Side-chain changes in a minibinder against a clostridial Panacea domain protein

The target is a Panacea domain-containing protein from Clostridia, and the sequence used here may be just one domain of it. The site is a patch of helices and loops that mixes aromatic and polar side chains, and the binder is a 67-residue miniprotein. All structures and binding effects below come from computation, so please don't take any of them as laboratory results.

Target sequence: MYKVLDVARYIINYSNKHKQMITNLKLQKILYFVQADFLVNRGEPCFKESIEAWDFGPVVPDVYHEYKKYGSRALPYIKEYIDFRENIWDSKVRSYDENTISIKDREMINEMIDSCSKYSAGALVEITHNQSPWIESYKSGWNNVIENDKIREFFKR

Starting binder: MKLQVKDILTSEGFVIDWDENTGYPEIISIDGDTAQVKLKSGYISTQKLEDLTLVDEELQEKYIKKQ

Predicted starting complex, target first:
Amino acid sequence: MYKVLDVARYIINYSNKHKQMITNLKLQKILYFVQADFLVNRGEPCFKESIEAWDFGPVVPDVYHEYKKYGSRALPYIKEYIDFRENIWDSKVRSYDENTISIKDREMINEMIDSCSKYSAGALVEITHNQSPWIESYKSGWNNVIENDKIREFFKR
Amino acid sequence: MKLQVKDILTSEGFVIDWDENTGYPEIISIDGDTAQVKLKSGYISTQKLEDLTLVDEELQEKYIKKQ
């Protein structure tokens, strides 16, 4: 089980290497489908962080907040990043390392990235709006968690 | 008349785009500077007109470019 920001950086960098435009919104939808794929095919989540039901589909808030500074713009390839778990004196820039994600897990994630790259953000929003995990969790004015069990139940079919 | 929406700029700063293959959301009502936009899923969103881009450029200029 990975940190969601490690998975996010992997998705961003894979998309950039393959010349697939990636935005914060599309990243959110890809993360949701990756989590679903892991829950069904690995029996456990890909990342531990919660997915919430927002107006325009599933969102991982930690990832949204990390990349909201780019607004609607394409997310660039990430060569380096700051690990905020370092203490103040040891706040260090870390080089991106794709080996944080195992080769076996990369194969699953790559397939999902490629599949989602064929859809507009609106298409992905529409897809998630028609699926029970979002429908059953969503309430206007709230940011309810989409429980992993709801995601697993829907996608195992 | 159908006012088809190509893009929405959301309050969170997301840009949501649709295409002809997916089909487009439609404006179902306009009240002042806001519109009710119905997605294909049936979800209805209230948006500022200035945050919408319409599929038809002439309708865009007629109904939205008023600032």

In the starting model, the binder's second strand lays F14 against target N24, L25 and Y64, and I16 against target L25 and F56. Binder L39 sits on target F56 and E126, the loop after it hydrogen-bonds to target E126 and H129, and binder Y43 rests among target D55, F56, H129, W134 and Y138. Each step makes one change to the baseline, meaning the best design so far.

Adding S41→D to the binder should make binding much weaker. The loop serine hydrogen-bonds to target E126 and H129, and its backbone also bonds to E126. Aspartate gives up the hydroxyl donor and brings a negative charge next to the glutamate. The variant has no reliable docked model, so repulsion is a likely explanation only. The baseline keeps serine.

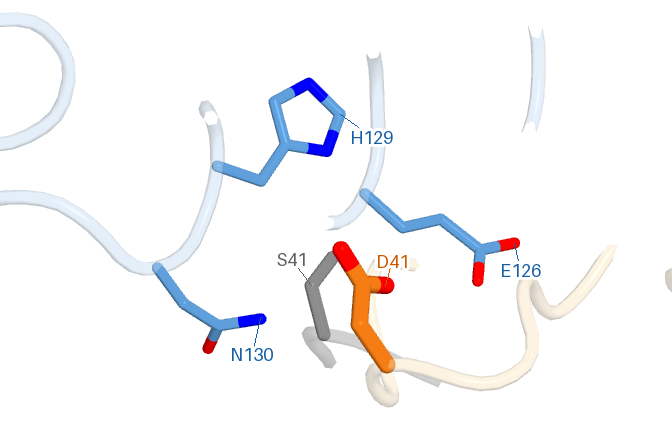
S41→D beside target E126, H129 and N130, with the old side chain in gray, the new one in orange and target residues in blue. Each close-up shows one of several predicted models, with close polar atoms joined by dashes; only those that persist from model to model count as bonds in the text.

As a variant of the baseline, G13→T is predicted to be a far weaker binder. This glycine in the second strand only grazes target G71 and S72, and the threonine version cannot be placed with confidence. Such light contacts don't explain the loss, though the strand may need a backbone shape or close approach that glycine allows. Glycine stays.

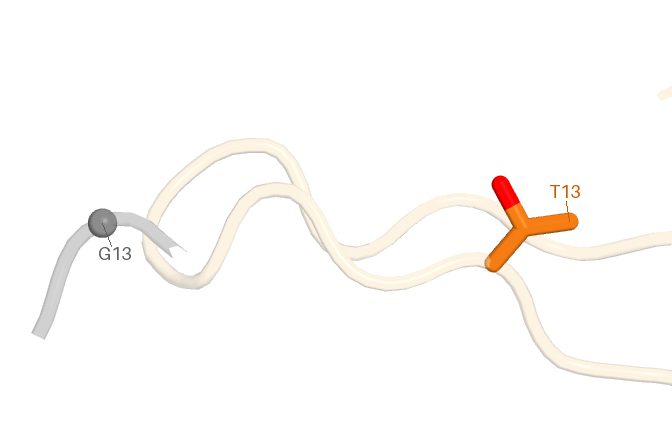
G13→T laid onto the baseline's pose, with no target residue near enough to draw.

For L39→V, predicted binding to the target is lower. Leucine, in the fourth strand, reaches both target F56 and E126, while the shorter valine touches only E126. Binder D17 also loses its hydrogen bonds to target S120 and A121. Leucine's reach to the aromatic ring seems to matter, and the change is dropped.

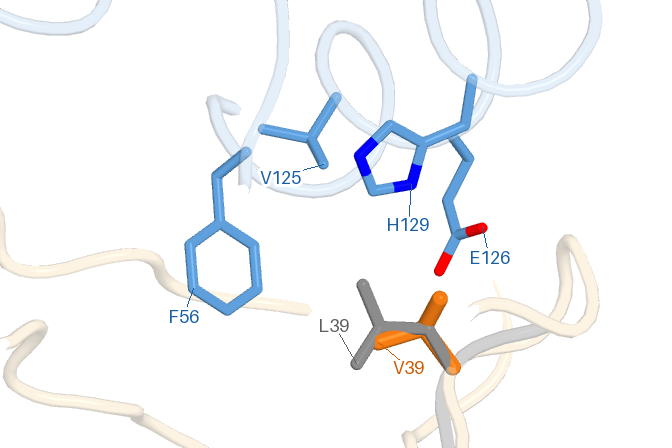
L39→V with target F56, V125, E126 and H129.

For the K40→Y variant, binding to the target probably deteriorates. Both residues lie against target E126 and bond to it through the loop backbone, and binder S41 even gains packing on E126. The contacts don't account for the result, although a bulky ring may suit this loop less well than a flexible, charged chain. Lysine is kept.

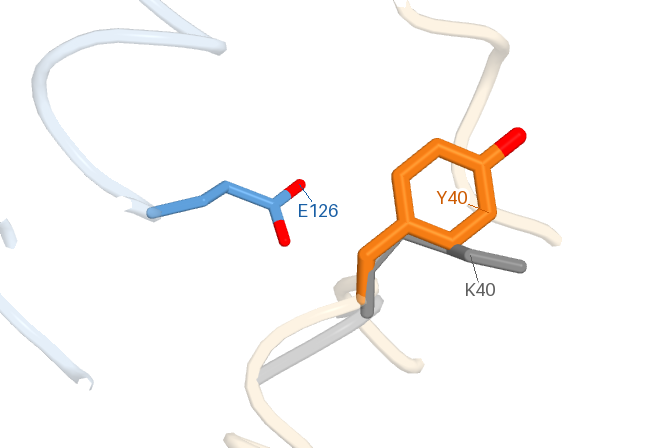
K40→Y next to target E126.

Binding with I16→F worsens sharply in the prediction. Isoleucine fits against target L25 and F56, and with phenylalanine no trustworthy complex emerges. Both side chains are hydrophobic, so I read this as a shape problem, with the ring probably too large for the space. The baseline is unchanged.

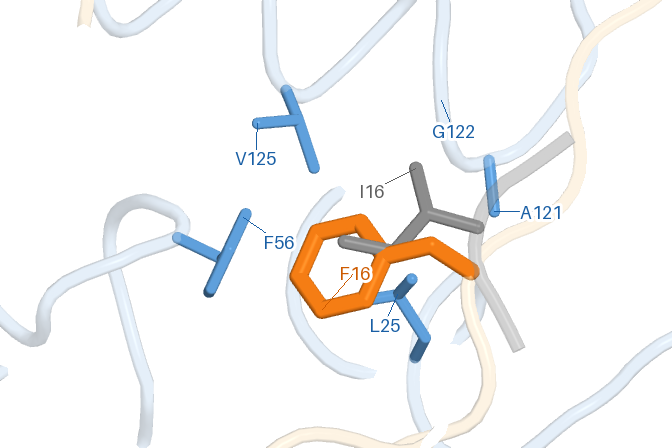
I16→F among target L25, F56, A121, G122 and V125.

Adding F14→Y should make binding weaker. Phenylalanine nestles against target N24, L25 and Y64, but tyrosine keeps only Y64. Binder G13 picks up a backbone hydrogen bond with target S72, while binder E12 comes off target W54. The extra hydroxyl seems to push the ring out of its seat, so phenylalanine stays.

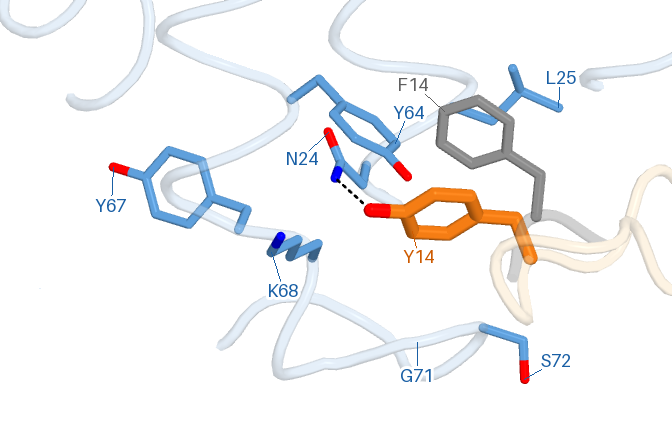
F14→Y with nearby target residues, including N24, L25, Y64 and S72.

As a variant of the baseline, L39→I is a weaker binder in the model. Like valine, isoleucine keeps target E126 and loses target F56. It has the same size as leucine, which suggests that branching close to the backbone puts the bulk in the wrong place to meet the ring. Leucine remains.

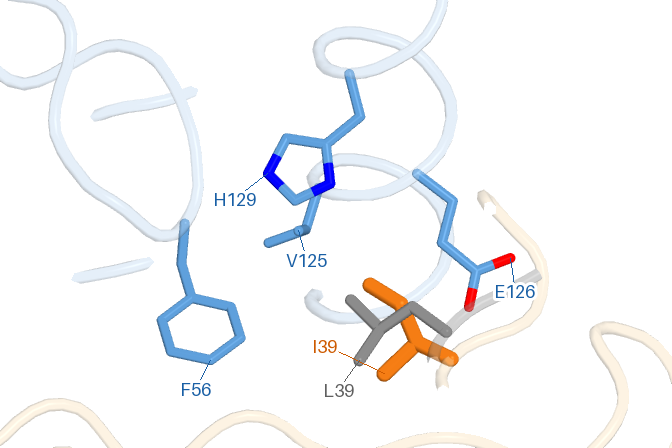
L39→I with target F56, V125, E126 and H129.

For Y43→F, computed binding to the target is higher. This ring in the fifth strand still lies against target D55, H129, W134 and Y138, though it no longer contacts F56. The tyrosine hydroxyl had no hydrogen bond to the target, so removing it may avoid the cost of burying an unpaired polar group. F43 goes into the baseline.

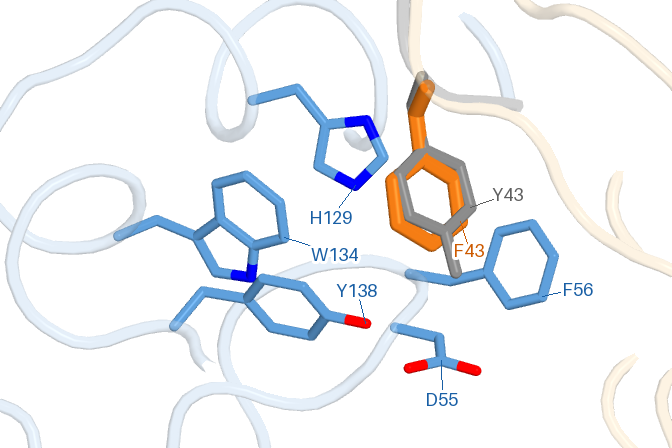
Y43→F among target D55, F56, H129, W134 and Y138.

For the D7→E variant, binding probably improves. Neither residue makes a lasting contact with the target from this spot in the first strand, so the interface offers no explanation. Glutamate is generally more comfortable in a strand than aspartate, which might help the binder hold its shape. E7 is carried forward along with F43.

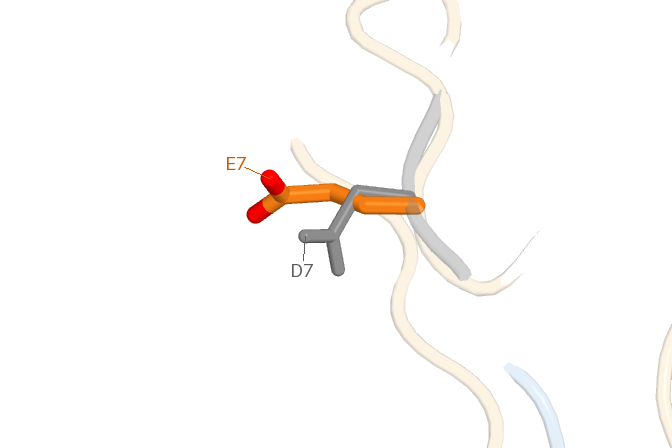
D7→E, with no target residue close enough to be shown.

Binding with F43→A is predicted to worsen greatly. Alanine removes the ring that fills the space among target D55, H129, W134 and Y138, and the model no longer settles on a dependable pose. Together with the tyrosine comparison, this suggests that the hydroxyl is dispensable but the ring is an anchor. The baseline keeps F43.

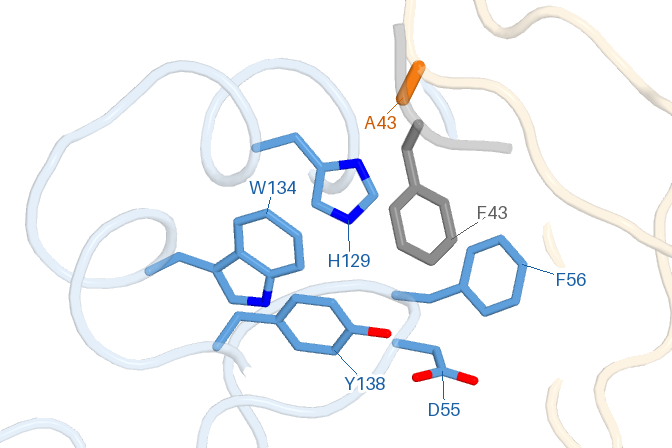
F43→A with target D55, F56, H129, W134 and Y138.

Adding V15→L should make binding tighter. Valine rests on target S72, whereas leucine only brushes target L25, S72 and A121. Next door in the strand, binder I16 gains packing on target A121, and binder F14 gives up a contact with target W54. The benefit may come from a small reseating of the strand more than from leucine's own contacts. L15 joins the baseline.

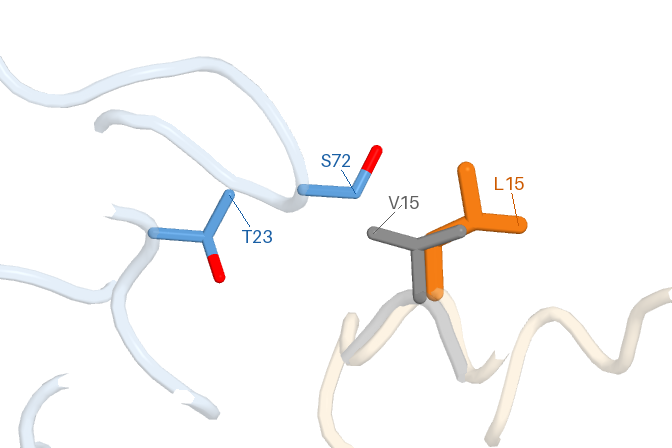
V15→L near target T23 and S72.

As a variant of the baseline, L39→K is expected to be a much weaker binder. Lysine might look like a partner for target E126, but leucine also covers target F56, and the lysine variant gives no convincing complex. A charge is probably costly in this snug, partly hydrophobic spot. Leucine stays.

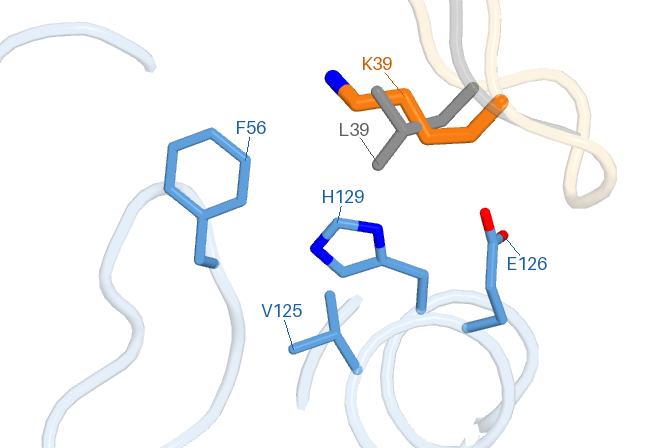
L39→K with target F56, V125, E126 and H129.

For S41→D, now tried on the updated baseline, predicted binding is lower. This time there is a pose to inspect. Aspartate keeps a hydrogen bond to target H129, but loses serine's bonds to target E126 and sits with its negative charge close to that glutamate. Binder K40 comes off E126 too, and binder S45 loses a contact with target F56. This supports the repulsion reading, and serine is retained.

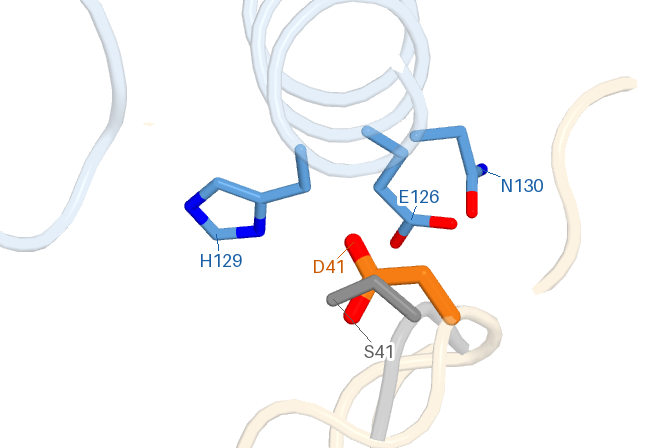
S41→D on the updated baseline, beside target E126, H129 and N130.

For the K40→E variant, binding probably persists about unchanged. The backbone hydrogen bond and the packing against target E126 both survive the charge reversal. So lysine's positive charge seems to contribute little, and its loss is unlikely to explain the tyrosine result. Notice how differently this position and its neighbor S41 take an acid. With no clear gain, the baseline keeps K40.

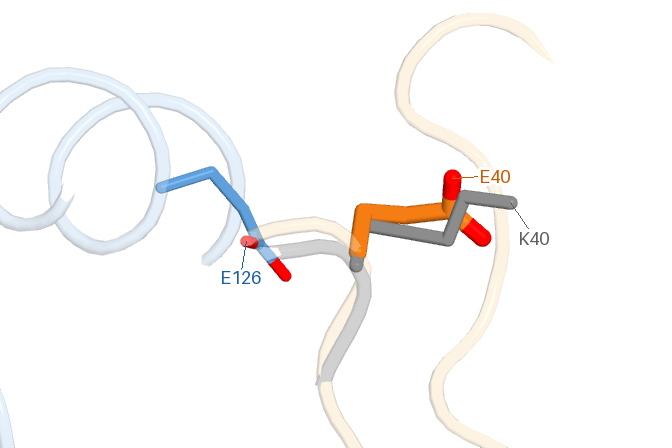
K40→E next to target E126.

Binding with E12→Y holds at about the same predicted level. Either residue in this loop lies against target W54 and Y64 and bonds to Y64 through its backbone. Tyrosine removes a negative charge that sits near target D55, yet brings no net benefit, which suggests that this repulsion is mild. E12 stays.

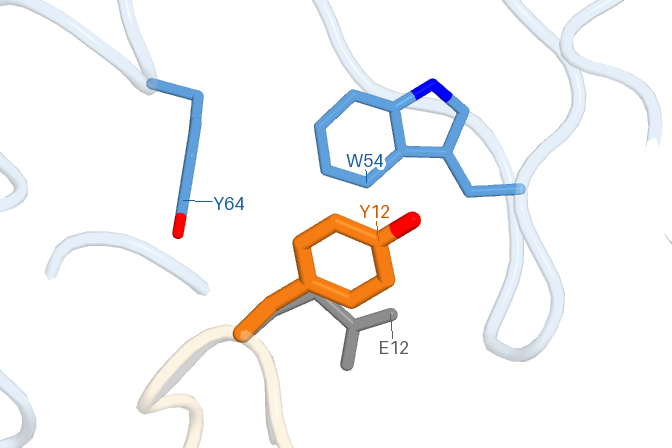
E12→Y against target W54 and Y64.

Adding D17→E should make binding much the same. Aspartate, in the second strand, bonds through its backbone to target S120 and G122, and through its side chain to the backbone of target A121. Glutamate keeps only the G122 bond, and binder S45 slips off target F56. The lost bonds seem less essential than they look, but nothing is gained, so D17 is kept.

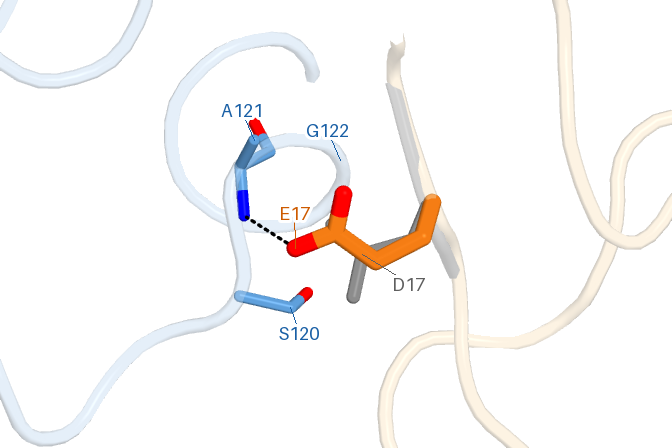
D17→E with target S120, A121 and G122.

As a variant of the baseline, D17→M is predicted to be a weaker binder. Methionine also keeps only the backbone bond to target G122, so the lost hydrogen bonds can't explain why it differs from glutamate. Charge might, since exposed backbone NH groups at the start of a helix, as at target A121, tend to favor a nearby acid. Aspartate stays.

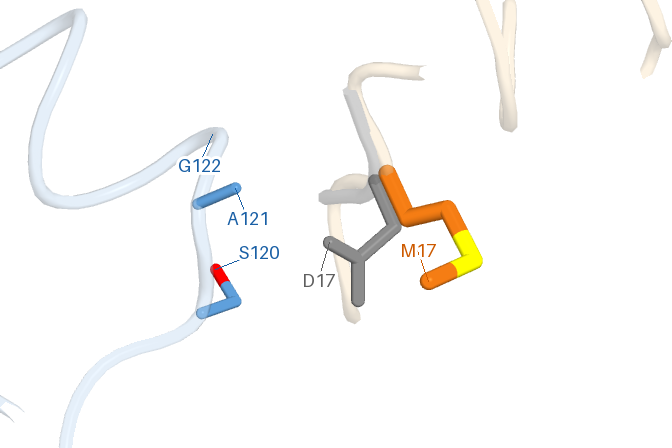
D17→M with target S120, A121 and G122.

The best design overall carries D7→E, V15→L and Y43→F. It is predicted to bind far better than the starting binder, and its interface is modelled with confidence.

Final binder: MKLQVKEILTSEGFLIDWDENTGYPEIISIDGDTAQVKLKSGFISTQKLEDLTLVDEELQEKYIKKQ

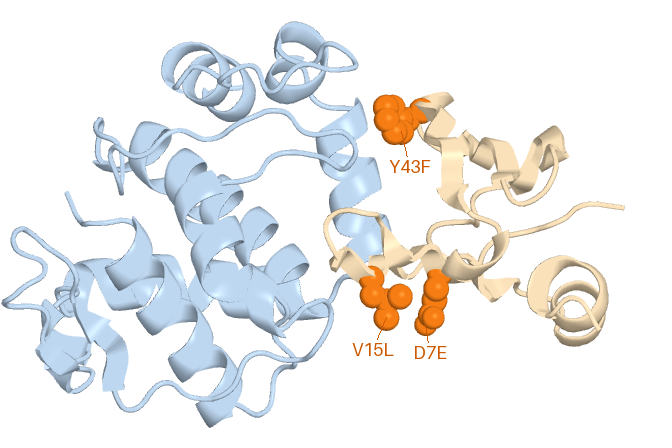
The whole final complex, with the target in pale blue, the binder in pale orange and the side chains that differ from the start as orange spheres.

For this target, the predictions favor closely fitted hydrophobic side chains at binder positions 14, 16, 39 and 43. That means phenylalanine at 14 against target N24, L25, V59 and Y64, and isoleucine at 16 against target L25, F56, A121 and V125. It means leucine at 39, reaching target F56, and phenylalanine at 43 among target H129, W134 and Y138. Leucine at 15 and glutamate at 7 also help in the models, apparently indirectly.

On the polar side, the predictions favor serine at binder 41 for hydrogen bonds to target E126 and H129, an acid at 17 near target A121, and glycine at 13 beside target S72. There is some freedom at 12, which accepts tyrosine, and at 40, which accepts glutamate but not tyrosine. They argue against a hydroxyl on the rings at 14 and 43, removing the ring at 43, extra bulk at 13 or 16, early branching or a positive charge at 39, methionine at 17, and an acid at 41 facing target E126.